Side-chain chemistry at an antibody interface with HPr

The surface of HPr covered by the binder is made of helical stretches, the edge of a strand and the loops that join them, and it presents both hydrocarbon and polar side chains. The target is the phosphocarrier protein HPr from Spirochaetota, and the binder is an antibody Fv, with residues numbered sequentially along each chain. All structures and binding effects described here come from computation, and none has been measured.

Target sequence: MKIELTVINKSGLHAKPASLIVETASRFKNTKINIIKNSSTINAKSILGILSLEANQGTSLVFEANGREENEALQALKNLFDLHFGELPGGKP

Starting design: VH: EVQLLESGGGLVQPGGSLRLSCAASGFTLSSSMMSWVRQAPGKGLEWVSAILSDRSRTYYADSVKGRFTISRDNSKNTLYLQMNSLRDEDTAVYYCAKFEKSGPGVFMGDWGQGTLVTVSS VL: DIQMTQSPSSLSASVGDRVTITCQASQDIDDLLNWYQQRPGKAPKLLIFEATSLQTGVPSRFSGSGSGTDFTFTISSLQPEDIATYYCQQVQMLPLTFGQGTKLEIK

Predicted structure:
Amino acid sequence: MKIELTVINKSGLHAKPASLIVETASRFKNTKINIIKNSSTINAKSILGILSLEANQGTSLVFEANGREENEALQALKNLFDLHFGELPGGKP
Amino acid sequence: EVQLLESGGGLVQPGGSLRLSCAASGFTLSSSMMSWVRQAPGKGLEWVSAILSDRSRTYYADSVKGRFTISRDNSKNTLYLQMNSLRDEDTAVYYCAKFEKSGPGVFMGDWGQGTLVTVSS
Amino acid sequence: DIQMTQSPSSLSASVGDRVTITCQASQDIDDLLNWYQQRPGKAPKLLIFEATSLQTGVPSRFSGSGSGTDFTFTISSLQPEDIATYYCQQVQMLPLTFGQGTKLEIK
């Protein structure tokens, strides 16, 4: 199961948003969650994986979830992106 | 063949500064995420810092935040660690390492041989 | 911070023995664990990533297992060149953390 989410945070997926993705994805212990950027695939539960994407503002990412909790996982990740990781739109604190 | 060669270690007094260099060959530094890892004598490995290929995103262990700065000069294919306000507990061999990917996995695949920093009164 | 605890701190074994080293994480890290070998006076070398995956060129006598908080590293038949200190490392969260190491000696 896949959804496409766009990074709209001004500073991209820096350490804090990356940590929030890891925390969110790691709640779903019976579901494999990957992030696809272009042809590169990484484990969404790994901070190193997410940082290695070097995702900037405007980057589109495909989240792929497979397992028992795949719908719940993708919805939780969508909600995280919709809330802009708790950051203000346009990059203001 | 990927090669990493650290230099710039030495003896320094507490409160002093050193800049470590890591000369890279066999790959383009500008396309790689890089890290510094240290090892105090007779002790285990401790992650220190990392830098993304775009140079603007850097990460630090809490023990070195505000005192150490990781940077790179892509024209010289060289990674740096600027160490300020050095303390006795910073005494260690400092390794630079290159991250590699295999499938979805990410790890420190290539390491230099290290350079010794000794902080002593 | 995620703490990684290795056991034992050191061990001695004979050539041909099966050697087992464990690593415990202070929280669930899924399979996000790497194993490194550091021979005396040398830099670390990656052996295993994602708990179970062998890096290219690593002999098949090395293996890893586990997920969650409890992980095991095994050498099925110890060779003289396996004298080293072995480290686990978690890669789920920053700061990246290593176990304290397990020193392996022959006999």

In the starting model, the third loops (CDR3) of both antibody chains surround the target's helical I47 and L48. Heavy-chain CDR2 covers target A15, L51 and E54, while light-chain CDR1 faces target K29 and K45. Each variant is made from, and compared with, the working design, meaning the best one up to that point.

1. Heavy-chain L52I/K101R leaves the modelled interface about as good as before. In CDR2, the isoleucine keeps the leucine's contact with target L51 but no longer reaches E54. In CDR3, the lysine's hydrogen bond to target S40 gives way to an arginine lying against target I42, and light-chain V91 loses touch with target L48. These exchanges bring no net benefit, so the starting design stays.

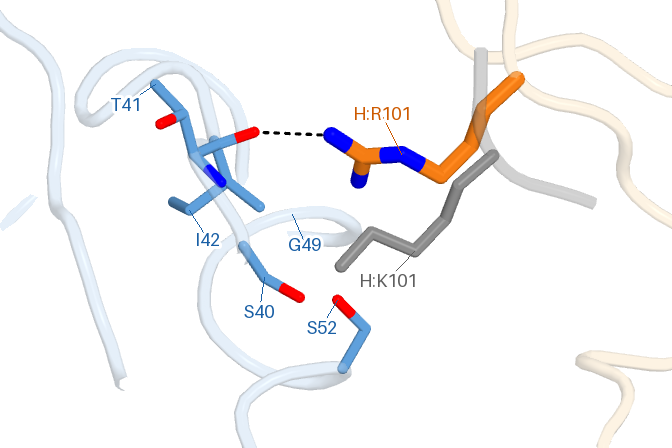
Heavy-chain K101R near target S40, I42 and S52, with the old side chain in gray, the new one in orange and target residues in blue. In every panel, a dashed line is a polar contact in that particular model; the text follows the consensus of the predictions, so the two can differ.

2. Light-chain L96Y is expected to be a much weaker binder. The CDR3 leucine rests against target L48, and the tyrosine does too, adding a hydrogen bond to target S46. Elsewhere, however, light-chain V91 parts from target L48, heavy-chain Y59 from target A15, and heavy-chain R57 from target N56. Accommodating a hydroxyl-bearing ring at this nonpolar spot may shift the whole antibody, at a cost the new bond cannot repay.

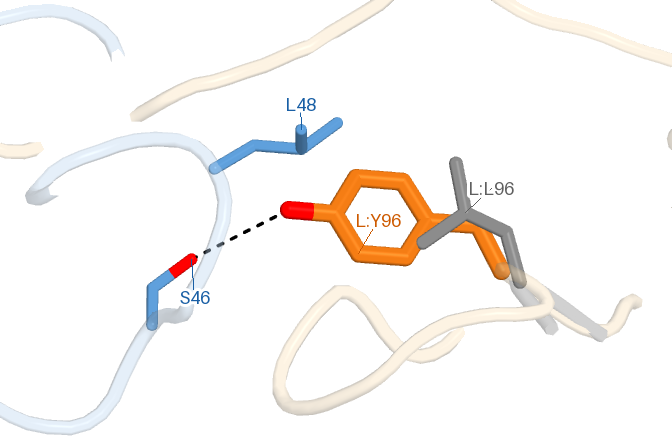
Light-chain L96Y beside target S46 and L48, with the old binder superimposed on the new pose.

3. With heavy-chain Y59W and light-chain D28S, the modelled interface deteriorates. The CDR2 tyrosine spans target A15 and L51, whereas tryptophan retains only L51. The short serine in CDR1 merely grazes target K29, with which the aspartate forms a salt bridge, and light-chain M93 loses target V22. A poorer fit of the larger ring is plausible, but the mutations are not tested separately.

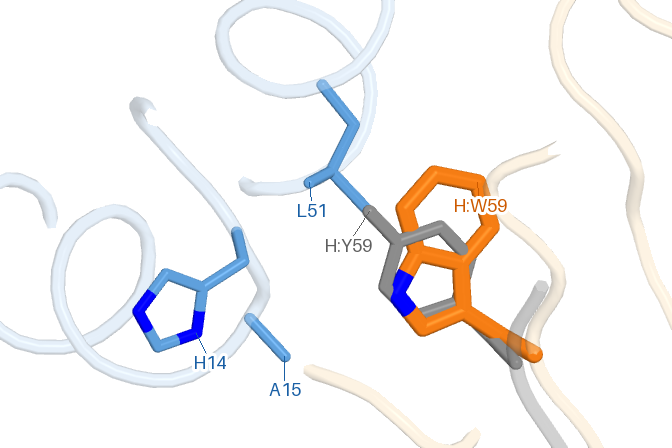
Heavy-chain Y59W with target H14, A15 and L51.

4. Heavy-chain V106I is expected neither to help nor to hurt. Valine and isoleucine both meet target L48 from CDR3. The extra carbon finds no new partner, which suggests that valine already supplies the useful nonpolar contact, and it is retained.

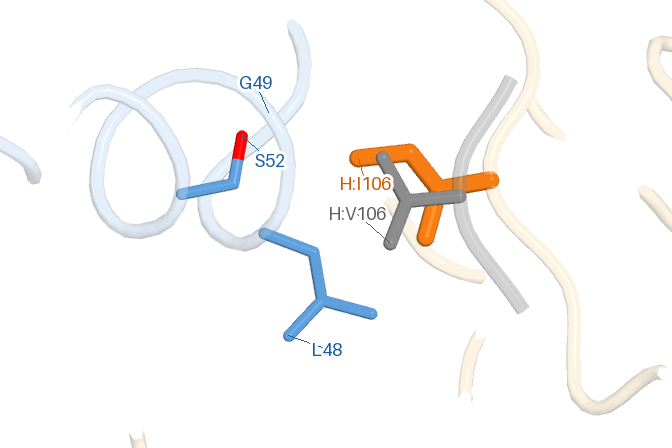
Heavy-chain V106I next to target L48, G49 and S52.

5. Predicted binding is essentially unchanged by heavy-chain D54L. Leucine removes a negative charge from the vicinity of target E54 while preserving the backbone hydrogen bond to that residue. Heavy-chain R55 now engages target E54 and N56, as heavy-chain R57 gives up its bond to N56. Relieving the apparent repulsion thus yields no net gain, and the mutation is not kept.

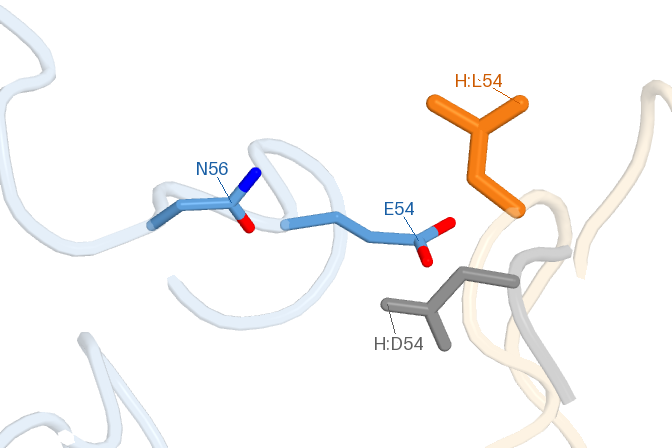
Heavy-chain D54L near target E54 and N56.

6. Light-chain V91E is expected to be a stronger binder. The CDR3 valine touches target L48 and uses its backbone to hydrogen-bond with target S46 and I47. Glutamate gives up the L48 and I47 contacts, but keeps the backbone bond to S46 and adds one through its side chain. A serine just ahead of a helix is a good partner for a carboxylate, and this pairing probably outweighs the lost contacts. The variant becomes the working design.

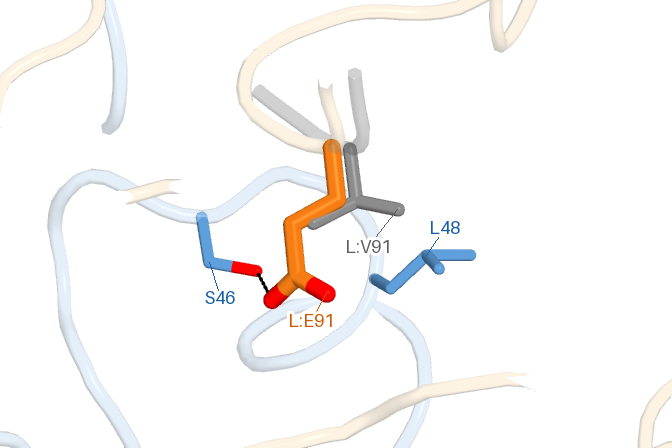
Light-chain V91E with target S46 and L48.

7. Combining heavy-chain D54H with light-chain D30K is expected to hurt badly. The histidine keeps the backbone bond to target E54 and leans against that residue. In light-chain CDR1, the lysine touches target S26 and K45, but the aspartate's salt bridge to K45 is replaced by a meeting of positive charges. Heavy-chain R57 also loses its contacts with target L13, E54 and N56. Charge reversal is the likelier cause, since heavy-chain position 54 tolerates leucine, although the histidine cannot be excluded.

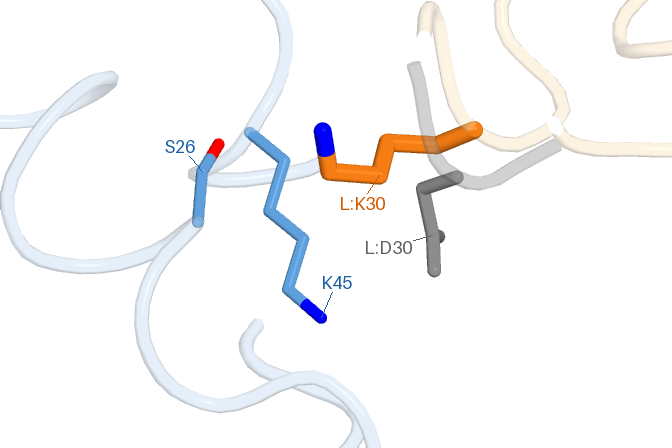
Light-chain D30K facing target S26 and K45.

8. The modelled interface holds level under heavy-chain F99Y and light-chain D28G. Tyrosine sits against target L48 from CDR3 just as phenylalanine does. Glycine abandons target K29 altogether, suggesting that this salt bridge is dispensable, unless the tyrosine happens to compensate. Neither mutation is carried forward.

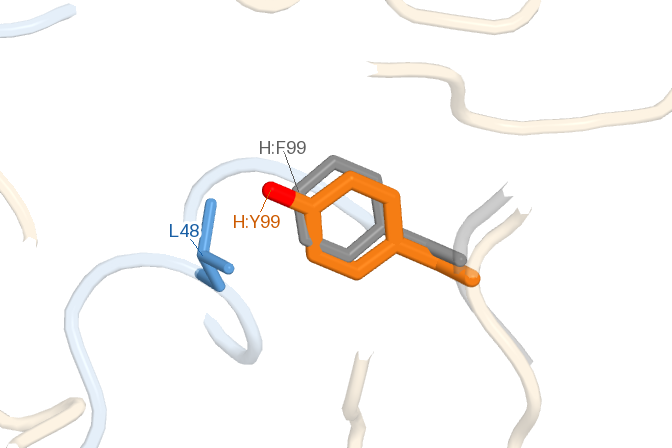
Heavy-chain F99Y beside target L48.

9. Light-chain L32R makes no appreciable difference to expected binding. The longer CDR1 side chain preserves the leucine's contacts with target K45 and S46 and extends to N43. Meanwhile, heavy-chain P104 loses its contact with target T41 and its backbone bond to N43, and light-chain E91 loses its backbone bond to target S46. The added reach may simply offset these losses, so leucine stays.

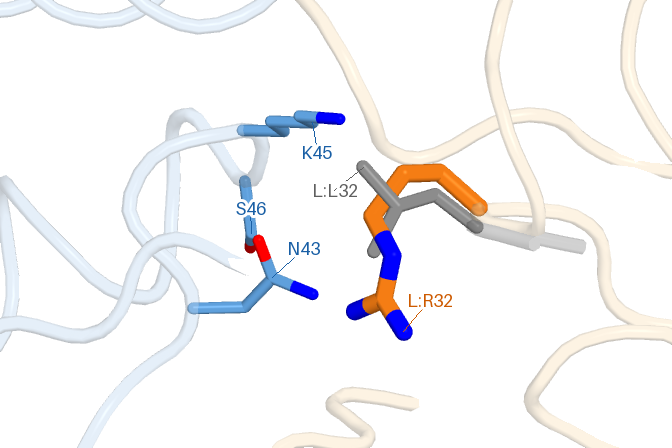
Light-chain L32R alongside target N43, K45 and S46.

10. Light-chain D28Y/L32K is expected to be a weaker binder. Tyrosine trades the salt bridge to target K29 for close contact with K29 and S26. Lysine meets the same target residues as the arginine of variant 9, with the same losses at heavy-chain P104 and light-chain E91. Removing an acid while adding a base may be unfavorable beside the target's lysines, but the contacts do not show which mutation is responsible.

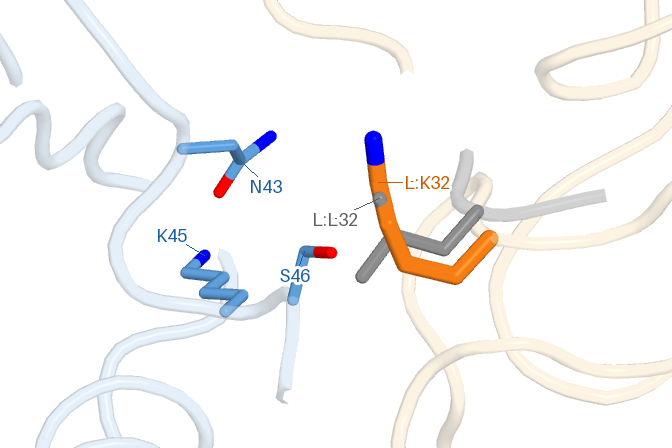
Light-chain L32K alongside target N43, K45 and S46.

11. For heavy-chain R57N with light-chain D31E, the prediction is little changed. The CDR2 arginine hydrogen-bonds to target N56 and the backbone of L13 and A55, whereas the shorter asparagine bonds only to target E54. In light-chain CDR1, an aspartate that just brushes target N43 becomes a glutamate forming a salt bridge with target K32. Heavy-chain P104 again loses its T41 contact and N43 backbone bond on the target. Gains and losses may cancel, and the working design stands.

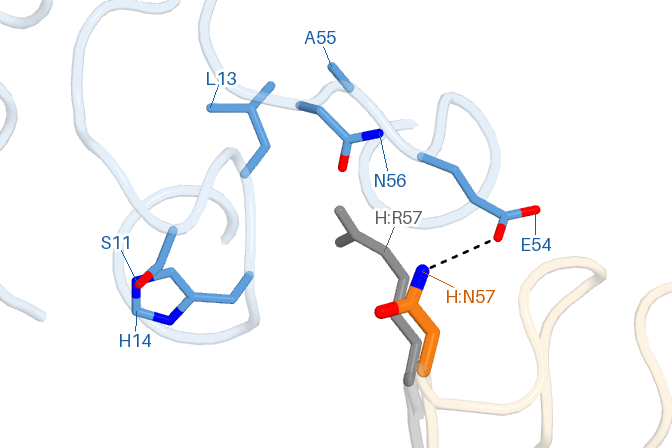
Heavy-chain R57N among target L13, E54, A55 and N56.

12. Light-chain D30E/L96M is expected to hurt. Glutamate maintains the salt bridge to target K45, and methionine, like leucine, contacts target L48. Light-chain E91 gains a contact with that same L48, while heavy-chain P104 slips off target T41. These small differences do not explain the decline, though both replacements are more flexible and may cost more to hold in place.

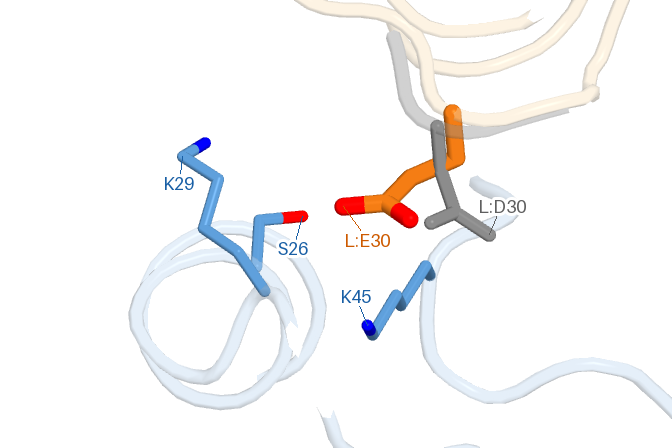
Light-chain D30E near target S26, K29 and K45.

13. Light-chain D28L/L96F is expected to bind about as well as the working design and is not adopted. The new leucine touches target K29 without a salt bridge, and phenylalanine covers target I47 as well as L48. Heavy-chain K101 gains a hydrogen bond to the target's T41 backbone, while bonds from heavy-chain S53 and R57 and light-chain E91 to target E54, L13 and S46, respectively, are lost. The contrast with variant 2 points to tyrosine's hydroxyl as the difficulty there, although the other residues are not identical.

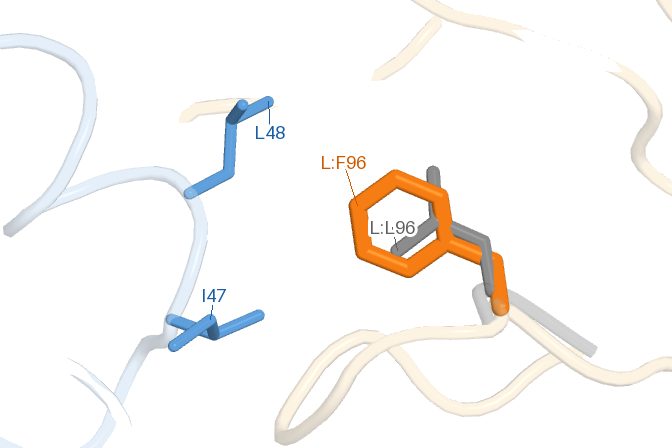
Light-chain L96F against target I47 and L48.

14. The modelled interface deteriorates when heavy-chain Y59F accompanies light-chain Q92L. Phenylalanine preserves the tyrosine's contacts with target A15 and L51. The light-chain CDR3 leucine keeps the backbone bond to target I47 and touches V22 and K45, but cannot make the glutamine's hydrogen bond to S26. Light-chain M93 also leaves target V22, and heavy-chain D54 and R57 draw back from target E54. The missing S26 bond is a reasonable, though unisolated, explanation.

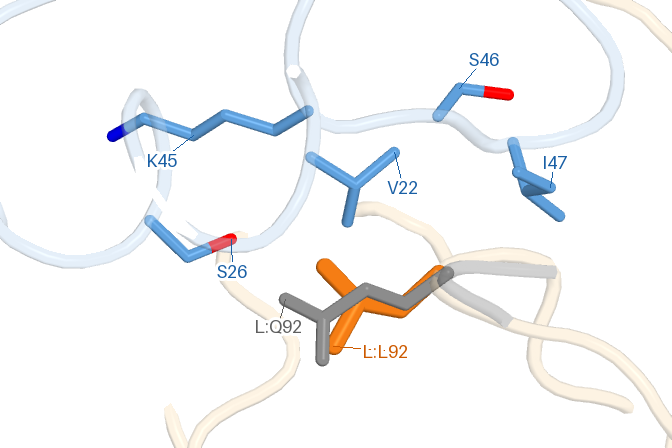
Light-chain Q92L among target V22, S26, K45 and I47.

15. Heavy-chain K101Q/P104L is expected to help. Both positions lie in CDR3, opposite the target's strand edge. The lysine only skims target S40, I42 and S52, whereas glutamine hydrogen-bonds to the backbone of T41. Leucine keeps the proline's contacts with target T41 and I42 but gives up N43, including a backbone bond. An amide suits exposed strand backbone and leucine suits the neighboring hydrocarbon, so either or both may account for the gain. The pair joins light-chain V91E in the working design.

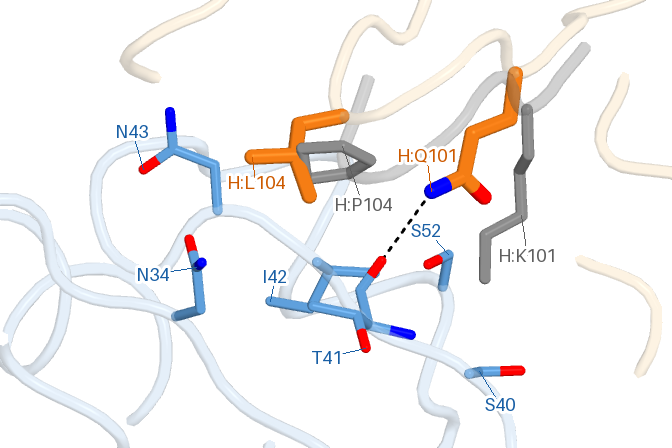
Heavy-chain K101Q/P104L opposite target S40, T41, I42 and N43.

16. Light-chain S53N/E91I is expected to be a weaker binder. Neither serine nor asparagine at the CDR2 position engages the target consistently. Isoleucine restores the valine-like contact with target L48 and bonds to S46 through its backbone, but lacks the glutamate's side-chain bond. Heavy-chain R57 also loses target L13 and E54, and light-chain Q92 loses target V22. Together with variant 6, this suggests that a polar partner for target S46 is worth more here than additional hydrocarbon.

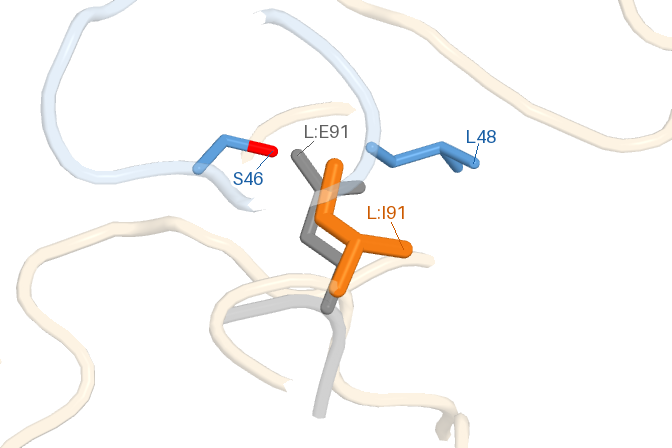
Light-chain E91I with target S46 and L48.

The best design overall is variant 15, which carries light-chain V91E and heavy-chain K101Q/P104L. It is expected to be a much stronger binder than the starting design, and its interface is modelled with confidence.

Final design: VH: EVQLLESGGGLVQPGGSLRLSCAASGFTLSSSMMSWVRQAPGKGLEWVSAILSDRSRTYYADSVKGRFTISRDNSKNTLYLQMNSLRDEDTAVYYCAKFEQSGLGVFMGDWGQGTLVTVSS VL: DIQMTQSPSSLSASVGDRVTITCQASQDIDDLLNWYQQRPGKAPKLLIFEATSLQTGVPSRFSGSGSGTDFTFTISSLQPEDIATYYCQQEQMLPLTFGQGTKLEIK

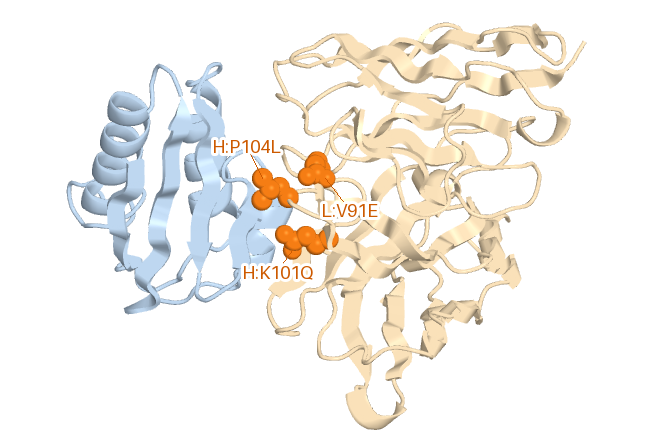
The final complex, with the target in pale blue, the binder in pale orange and side chains that differ from the start as orange spheres.

The predictions favor a nonpolar center bordered by well-placed polar groups. Target I47 and L48 are covered by light-chain L94 and L96 and heavy-chain F99 and V106, and target L51 by heavy-chain L52 and Y59; modest enlargements here bring no gain. The clearest preference is for glutamate at light-chain position 91, bonding to target S46. The strand at target T41 and I42 favors heavy-chain Q101 and L104 as a pair. More tentatively, target K45 favors aspartate at light-chain position 30 and target S26 favors glutamine at light-chain position 92, while the salt bridge to target K29 appears optional. The predictions argue against tyrosine at light-chain position 96 and a branched hydrocarbon at light-chain position 91 and, on the evidence of paired mutations, against a positive charge at light-chain position 30 or tryptophan at heavy-chain position 59.